Designing an antibody Fv against a DUF982 protein

The binder covers a largely helical surface, part nonpolar and part charged, on a DUF982 domain-containing protein from Phyllobacteriaceae. All structures and binding effects here come from computation, not measurement.

Target sequence: MNRGYFSPPVTVALLIDRVGVYRNVLSAEEAARLLVGYWPKKGRAKRFAAMRACLEVGEGRADAKVARAAFIAAVHEAEIYVKD

Starting design: VH: EVQLVESGPALVKPTQTLTLTCSFSGFSLSTSGIGVSWIRQPPGKALEWLALIDYSSGEDYITYSSSLKTRLTISKDTSKSQVVLTMTNMDPVDTATYYCARSLSYFFLLEISFDLWGRGTLVTVSS VL: QPVLTQPPSASGTPGQRVTISCSGSSSDFDFAFVSWYQQVPGTAPKLLIYGNNKRPSGVPDRFSGSKSATSASLAISGLQSEDEADYYCAALDVDDSPTYVFGGGTKLTVL

In silico complex, binder last:
């Protein structure tokens, strides 16, 4: 499975186990974990597109840049704070 | 040869806590994307997923059914090849056959299936 | 509150093709990866289809799965008497809290 490393990483502010943390998202694999398990709200088209892009990267059908762009779009859709 | 076997009490009184053990062999819970789930089935009714414990990238991940999560605790004992489910405050509506199953997942639950099941154990909750 | 809706029953005669539907009620069903399970009465469920349309080793190719944005289907061709069983679809719902959901089940009768 291709991890799909992001260049550069994407830093986001999330609630994980009820604690606000910055998460430095390094790969499509880590992005998929956040999209599935820690996504804060229903604004769903970009969230699901990002999940699909991460899956395609892991299967070797897409470049990590595609998942990174889709992840950022999902982050904006969900109104998650992005550092820089 | 992969096997899972459920064990625990056949009869529980209302308000008691149920403890079920899944003893497994032929696989490891230290392999990414491999986990164990608990699923129950009341007599004559549909399957209901309860909980999952799996492993990914050096970490254990636990997920509970949203409707039951305040009553459930899942844990593993890797030295014994066991997964334990605890369910508090049992009620007659919780009477069911309880299964443990091997879970195969990709990308932290994006695609998950239960490819091997135990035979199940019937738990009756009766006053 | 995702629900996977299946017809409560289906029937067919030996040699025919039967389909069993599974409809998602939530807006995230388009993304879902659907699995199908066969349960012969008195036994544990058995995985038939995973990832919408993939068969595990040992499952005959007369079982097949398909998926659209709002529904999934299990098809059984060349129906045999031993296919009489309950069939469940299932998928992960990834809304606010990930929860794996089974459909209500379909009892297949082979006439």
């Amino acid at each position: 499975m291709n991890r799909g490393y992001f260049s550069p990483p994407v830093t986001v502010a999330l609630l994980i186990d009820r604690v606000g943390v910055y998460r430095n998202v390094l790969s499509a694999e880590e992005a998929a974990r956040l999209l599935v398990g820690y996504w804060p709200k229903k604004g769903r088209a970009k969230r699901f597109a990002a999940m699909r892009a991460c899956l395609e990267v892991g299967e070797g059908r897409a470049d990590a840049k595609v998942a990174r762009a889709a992840f950022i779009a999902a982050v904006h859709e969900a109104e998650i704070y992005v550092k820089d | 040869e992969v096997q899972l076997v459920e064990s625990g009490p056949a009869l529980v009184k209302p308000t008691q806590t149920l403890t079920l053990t899944c003893s497994f062999s032929g696989f490891s819970l230290s392999t990414s994307g491999i986990g164990v789930s608990w699923i129950r089935q009341p007599p004559g009714k549909a399957l209901e997923w309860l909980a999952l414990i799996d492993y990914s990238s050096g970490e254990d991940y636990i997920t509970y059914s949203s409707s039951l999560k305040t009553r459930l605790t899942i844990s593993k004992d890797t030295s014994k090849s066991q997964v334990v489910l605890t369910m508090t405050n049992m009620d007659p509506v919780d009477t069911a056959t309880y299964y443990c199953a091997r879970s195969l997942s990709y990308f932290f639950l994006l695609e998950i299936s239960f490819d091997l099941w135990g035979r199940g154990t019937l738990v009756t909750v009766s006053s | 509150q995702p629900v996977l809706t299946q017809p409560p029953s289906a029937s067919g005669t030996p040699g025919q093709r039967v389909t069993i539907s599974c409809s998602g009620s939530s807006s995230d069903f388009d993304f879902a990866f659907v699995s199908w399970y066969q349960q012969v009465p008195g036994t544990a469920p058995k995985l038939l289809i995973y990832g919408n349309n993939k068969r595990p080793s040992g499952v005959p190719d007369r079982f097949s799965g398909s998926k659209s944005a709002t529904s999934a289907s299990l098809a059984i061709s060349g129906l045999q008497s031993e296919d009489e069983a309950d069939y469940y679809c299932a998928a992960l719902d990834v809304d606010d809290s990930p929860t794996y959901v089974f459909g209500g089940g379909t009892k297949l009768t082979v006439l």

Numbering is sequential along each chain rather than by an antibody scheme. Binder residues are marked VH or VL, and unmarked residues are the target's. Each trial modifies the reference, the best design so far, and is compared with it.

Trial 1. What follows from F to G at VH position 108 and D to G at VL position 95? The phenylalanine rests against R33, and the aspartate forms salt bridges with K42 and R44.

Result: The design ranks higher and becomes the reference. VH G108 only grazes E29 and R33, VL G95 keeps a backbone hydrogen bond to R47, and VH F107 trades M1 and L55 for R3 and A28. Removing bulk may let the VH loop resettle, though either substitution could be responsible.

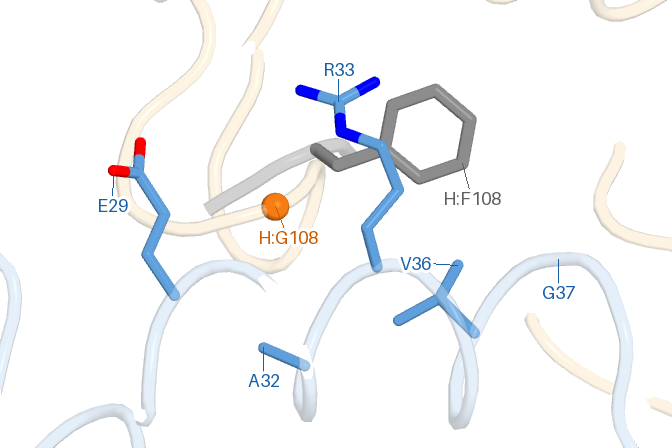
F to G at VH position 108 near E29 and R33, with the old side chain gray, the new residue orange and the target blue. The close-ups each come from a single predicted structure, whose polar contacts are dashed; the text counts only contacts that most of the models share.

Trial 2. What about Y to P at VH position 106 and F to Y at VH position 107? The tyrosine contacts M1, L55, G58 and E59; the phenylalanine lies among R3, A28, E29, A32, C54 and G58.

Result: Predicted affinity is much higher, and both substitutions join the reference. VH P106 touches M1. VH Y107 occupies much the same pocket and hydrogen-bonds to the backbone of N2, R3 and G58. Its hydroxyl probably helps anchor the ring, while proline may stiffen the loop.

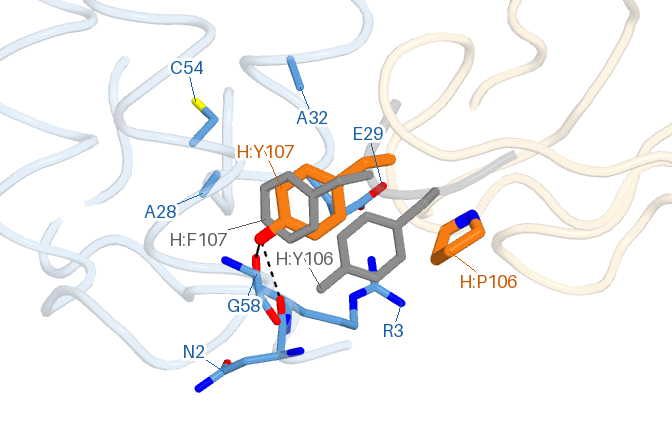
Y to P at VH position 106 and F to Y at VH position 107, with N2, R3, A32 and G58.

Trial 3. How do D to G at VL position 30 and P to N at VL position 98 fare? The aspartate pairs with R52, and the proline leans on R47.

Result: The ranking is essentially unchanged, so the reference stays. VL G30 has no lasting contact, while VL N98 hydrogen-bonds to the V36 backbone. The salt bridge may be dispensable, or the new bond may offset its loss.

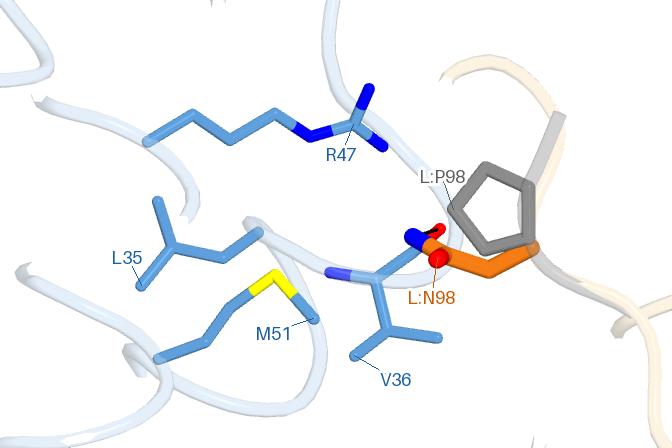
P to N at VL position 98, with V36 and R47.

Trial 4. What comes of Y to H at VH position 107 and D to S at VL position 30? The tyrosine fills the pocket around A28 and C54; the aspartate pairs with R52.

Result: This is predicted to weaken binding greatly. VH H107 contacts only G58 and E59, and VL S30 just brushes R52. Since trial 3 tolerates losing the aspartate, the vacated pocket is the likelier cause.

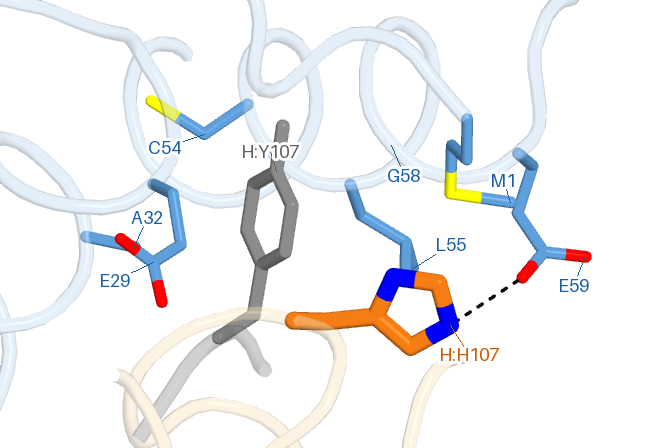
Y to H at VH position 107, with C54, G58 and E59.

Trial 5. What happens with Y to I at VH position 55 and D to T at VL position 30? The tyrosine skims R33, and the aspartate has its R52 salt bridge.

Result: The design ranks far lower. VH I55 still skims R33, VL T30 loses steady contact, and the binder shifts, breaking the salt bridge from VH E59 to R23. The tyrosine may support its loop, but local contacts explain little.

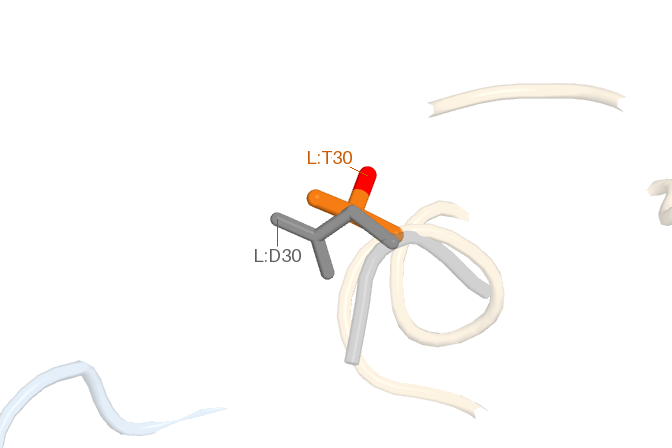
D to T at VL position 30, with the old binder overlaid on the new pose and no target residue near enough to draw.

Trial 6. How does binding respond to Y to P at VH position 107 and F to L at VL position 33? The tyrosine occupies its pocket; the phenylalanine touches M1 and E59.

Result: Predicted affinity is far lower. Both new residues contact only L55. Proline has neither the reach nor the hydroxyl of tyrosine, which plausibly accounts for much of the loss.

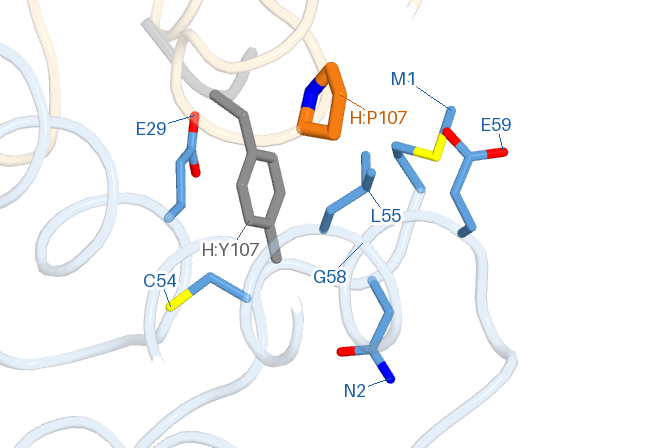
Y to P at VH position 107, with C54, L55 and G58.

Trial 7. What do G to S at VH position 33 and S to G at VH position 56 do? The glycine grazes R33; the serine touches R33 and hydrogen-bonds to R3 and E29.

Result: They are predicted to diminish binding sharply. VH S33 finds no stable partner, VH G56 loses the serine's bonds, and VH Y107 loses its bond to R3. This polar network may help secure the target's N-terminus.

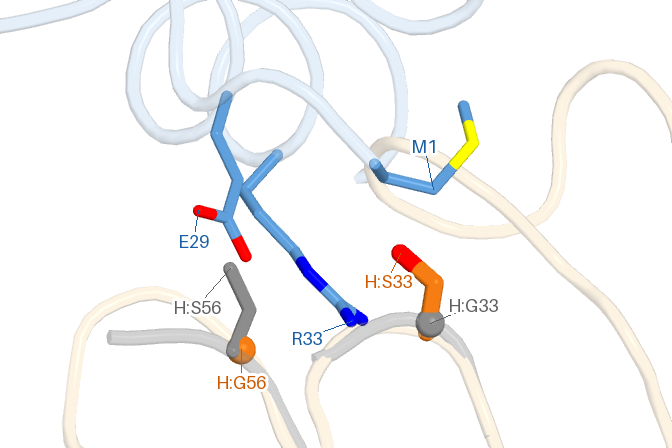
G to S at VH position 33 and S to G at VH position 56 near M1, E29 and R33, with the old binder overlaid on the new pose.

Trial 8. What about P to K at VH position 106 and F to A at VL position 33? Both old residues touch M1, and the phenylalanine also meets E59.

Result: This pair ranks lower. VH K106 scarcely reaches M1 and E29, VL A33 has no lasting contact, and the binder moves. Reduced nonpolar cover for M1 may be the reason.

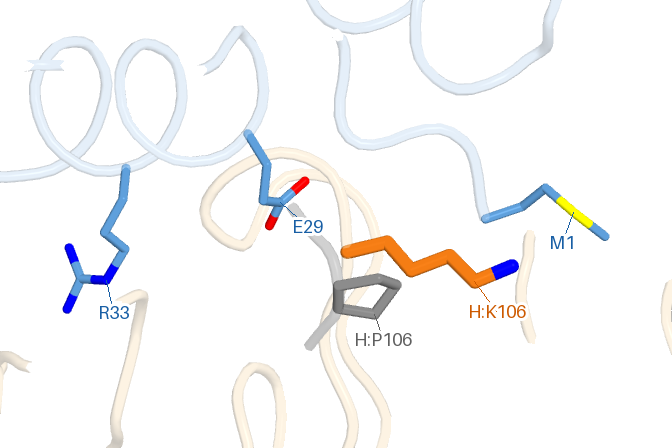
P to K at VH position 106, with M1, E29 and R33.

Trial 9. How do P to Y at VH position 106 and L to G at VH position 109 compare with the reference? The proline rests on M1, the leucine on V36.

Result: Predicted affinity is lower. Both contacts become marginal, and VH Y107 loses its hydrogen bond to N2. A more flexible loop may seat that tyrosine less precisely.

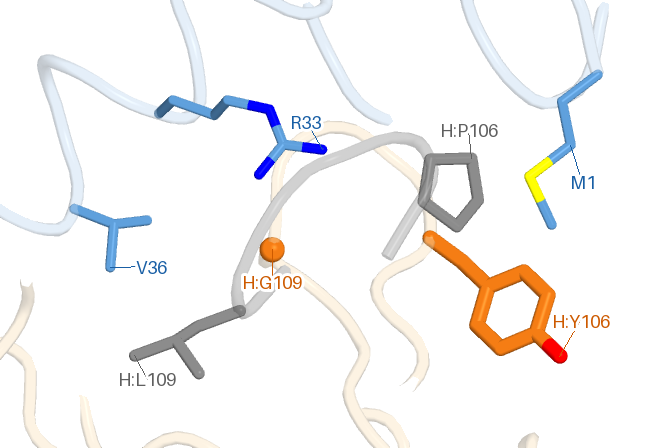
P to Y at VH position 106 and L to G at VH position 109, with M1, R33 and V36.

Trial 10. What follows from G to E at VH position 33 and L to E at VH position 110? The glycine brushes R33; the leucine nestles among A32, V36, M51 and L55.

Result: The substitutions are predicted to weaken binding markedly. The pose changes, VH E33 touches M1, and VH E110 retains only M51. A carboxylate probably suits this nonpolar patch poorly, since burying charge is costly.

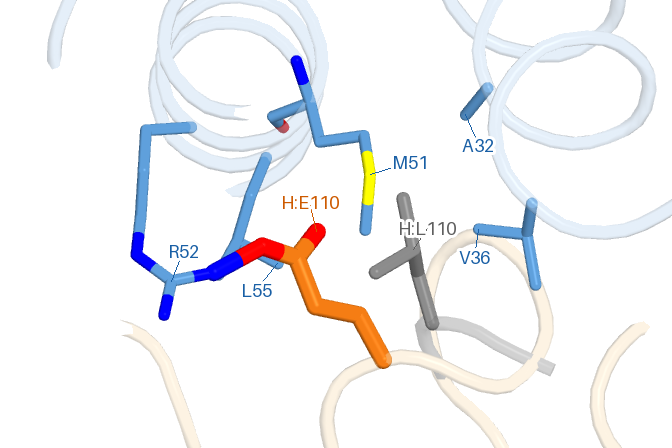
L to E at VH position 110, with A32, V36, M51 and L55.

Trial 11. What happens with S to K at VH position 57 and D to G at VL position 96? The serine hydrogen-bonds to R3 and E30; the aspartate pairs with R44.

Result: The variant ranks much lower. VH K57 touches E30 but brings positive charge close to R3, and VL G96 hardly meets R44. Repulsion and the lost salt bridge could both contribute.

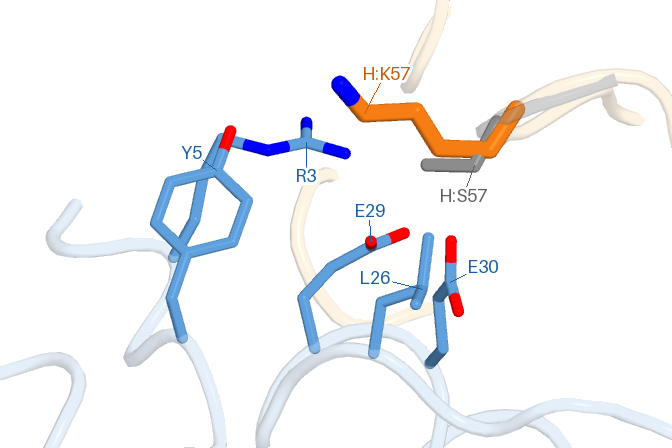
S to K at VH position 57, with R3 and E30.

Trial 12. What comes of L to M at VH position 109 and F to N at VL position 31? The leucine contacts V36; the phenylalanine lies against R52 and L55.

Result: These changes are predicted to diminish binding. VH M109 only grazes V36, and VL N31 hydrogen-bonds to R52 but leaves L55. The polar gain apparently fails to repay the lost packing.

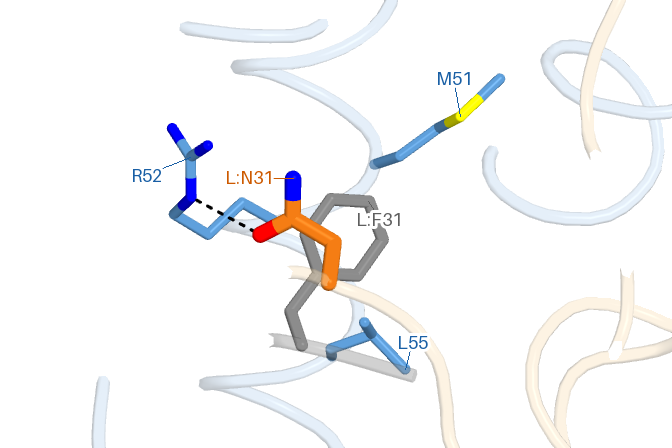
F to N at VL position 31, with M51, R52 and L55.

Trial 13. How do L to A at VH position 109 and P to G at VL position 98 fare? The leucine touches V36, the proline R47.

Result: Predicted affinity is much lower. VH A109 still touches V36 and VL G98 forms a backbone hydrogen bond with it, but VH Y107 loses its bonds to N2 and R3. The smaller residues may loosen the loops, disturbing the pocket indirectly.

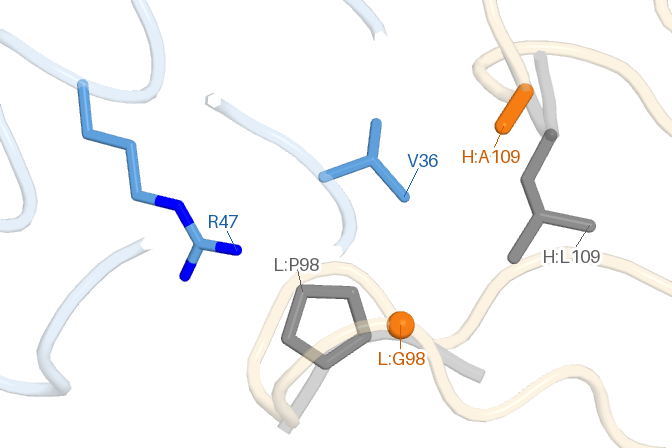
L to A at VH position 109 and P to G at VL position 98, with V36 and R47.

Trial 14. What do L to W at VH position 109 and E to W at VH position 111 do? The leucine sits against V36, the glutamate against M1.

Result: The design ranks far lower. VH W109 spans V36, G37 and Y38, and VH W111 reaches L55, but VH Y107 loses A32 and VL F31 loses L55. The large rings may displace well-placed neighbours.

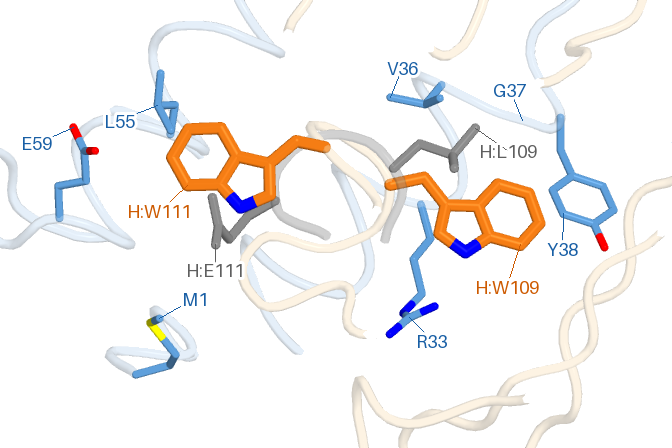
L to W at VH position 109 and E to W at VH position 111, with V36, Y38 and L55.

Trial 15. What about S to Y at VH position 57 and Y to N at VH position 107? The serine bonds to R3 and E30; the tyrosine fills its pocket.

Result: The pair is predicted to weaken binding. VH Y57 touches R3 and E30 without hydrogen bonds. VH N107 meets M1 and L55 and bonds to E59, but is probably too small to fill the pocket.

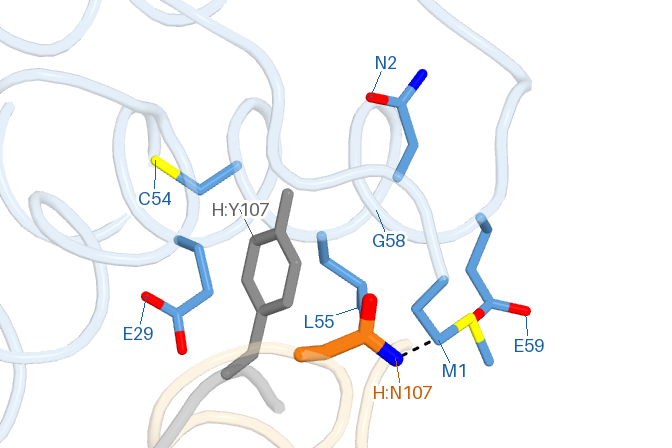
Y to N at VH position 107, with M1, L55 and E59.

The best design overall comes from trial 2 and ranks far higher than the start. It carries VH P106, VH Y107, VH G108 and VL G95.

Final design: VH: EVQLVESGPALVKPTQTLTLTCSFSGFSLSTSGIGVSWIRQPPGKALEWLALIDYSSGEDYITYSSSLKTRLTISKDTSKSQVVLTMTNMDPVDTATYYCARSLSPYGLLEISFDLWGRGTLVTVSS VL: QPVLTQPPSASGTPGQRVTISCSGSSSDFDFAFVSWYQQVPGTAPKLLIYGNNKRPSGVPDRFSGSKSATSASLAISGLQSEDEADYYCAALDVGDSPTYVFGGGTKLTVL

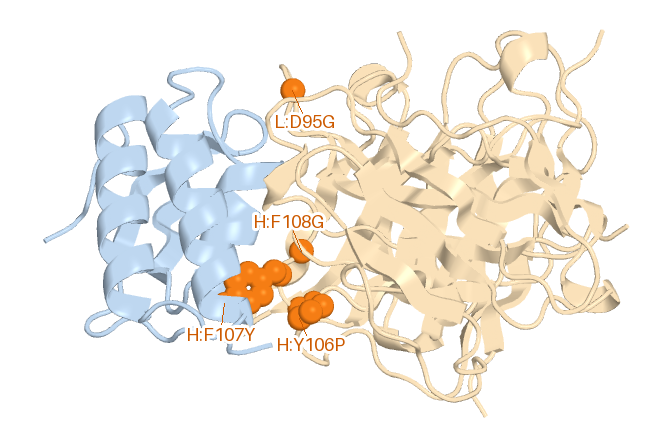
The final complex, with the target pale blue, the binder pale orange and side chains that differ from the start as orange spheres.

Because substitutions come in pairs, each position's role is an inference. The predictions favor tyrosine at VH position 107, filling the pocket and bonding to target backbone, flanked by proline and glycine. They favor leucines at VH positions 109 and 110 for the nonpolar patch around V36, and small hydrogen-bonding serines at VH positions 56 and 57 for R3, E29 and E30. Aromatic VL F31 and VL F33, and acidic VL D96 facing R44, also appear worth keeping. The predictions disfavor smaller residues in the tyrosine's pocket, charge on the nonpolar patch, positive charge beside R3, and tryptophans at both VH positions 109 and 111.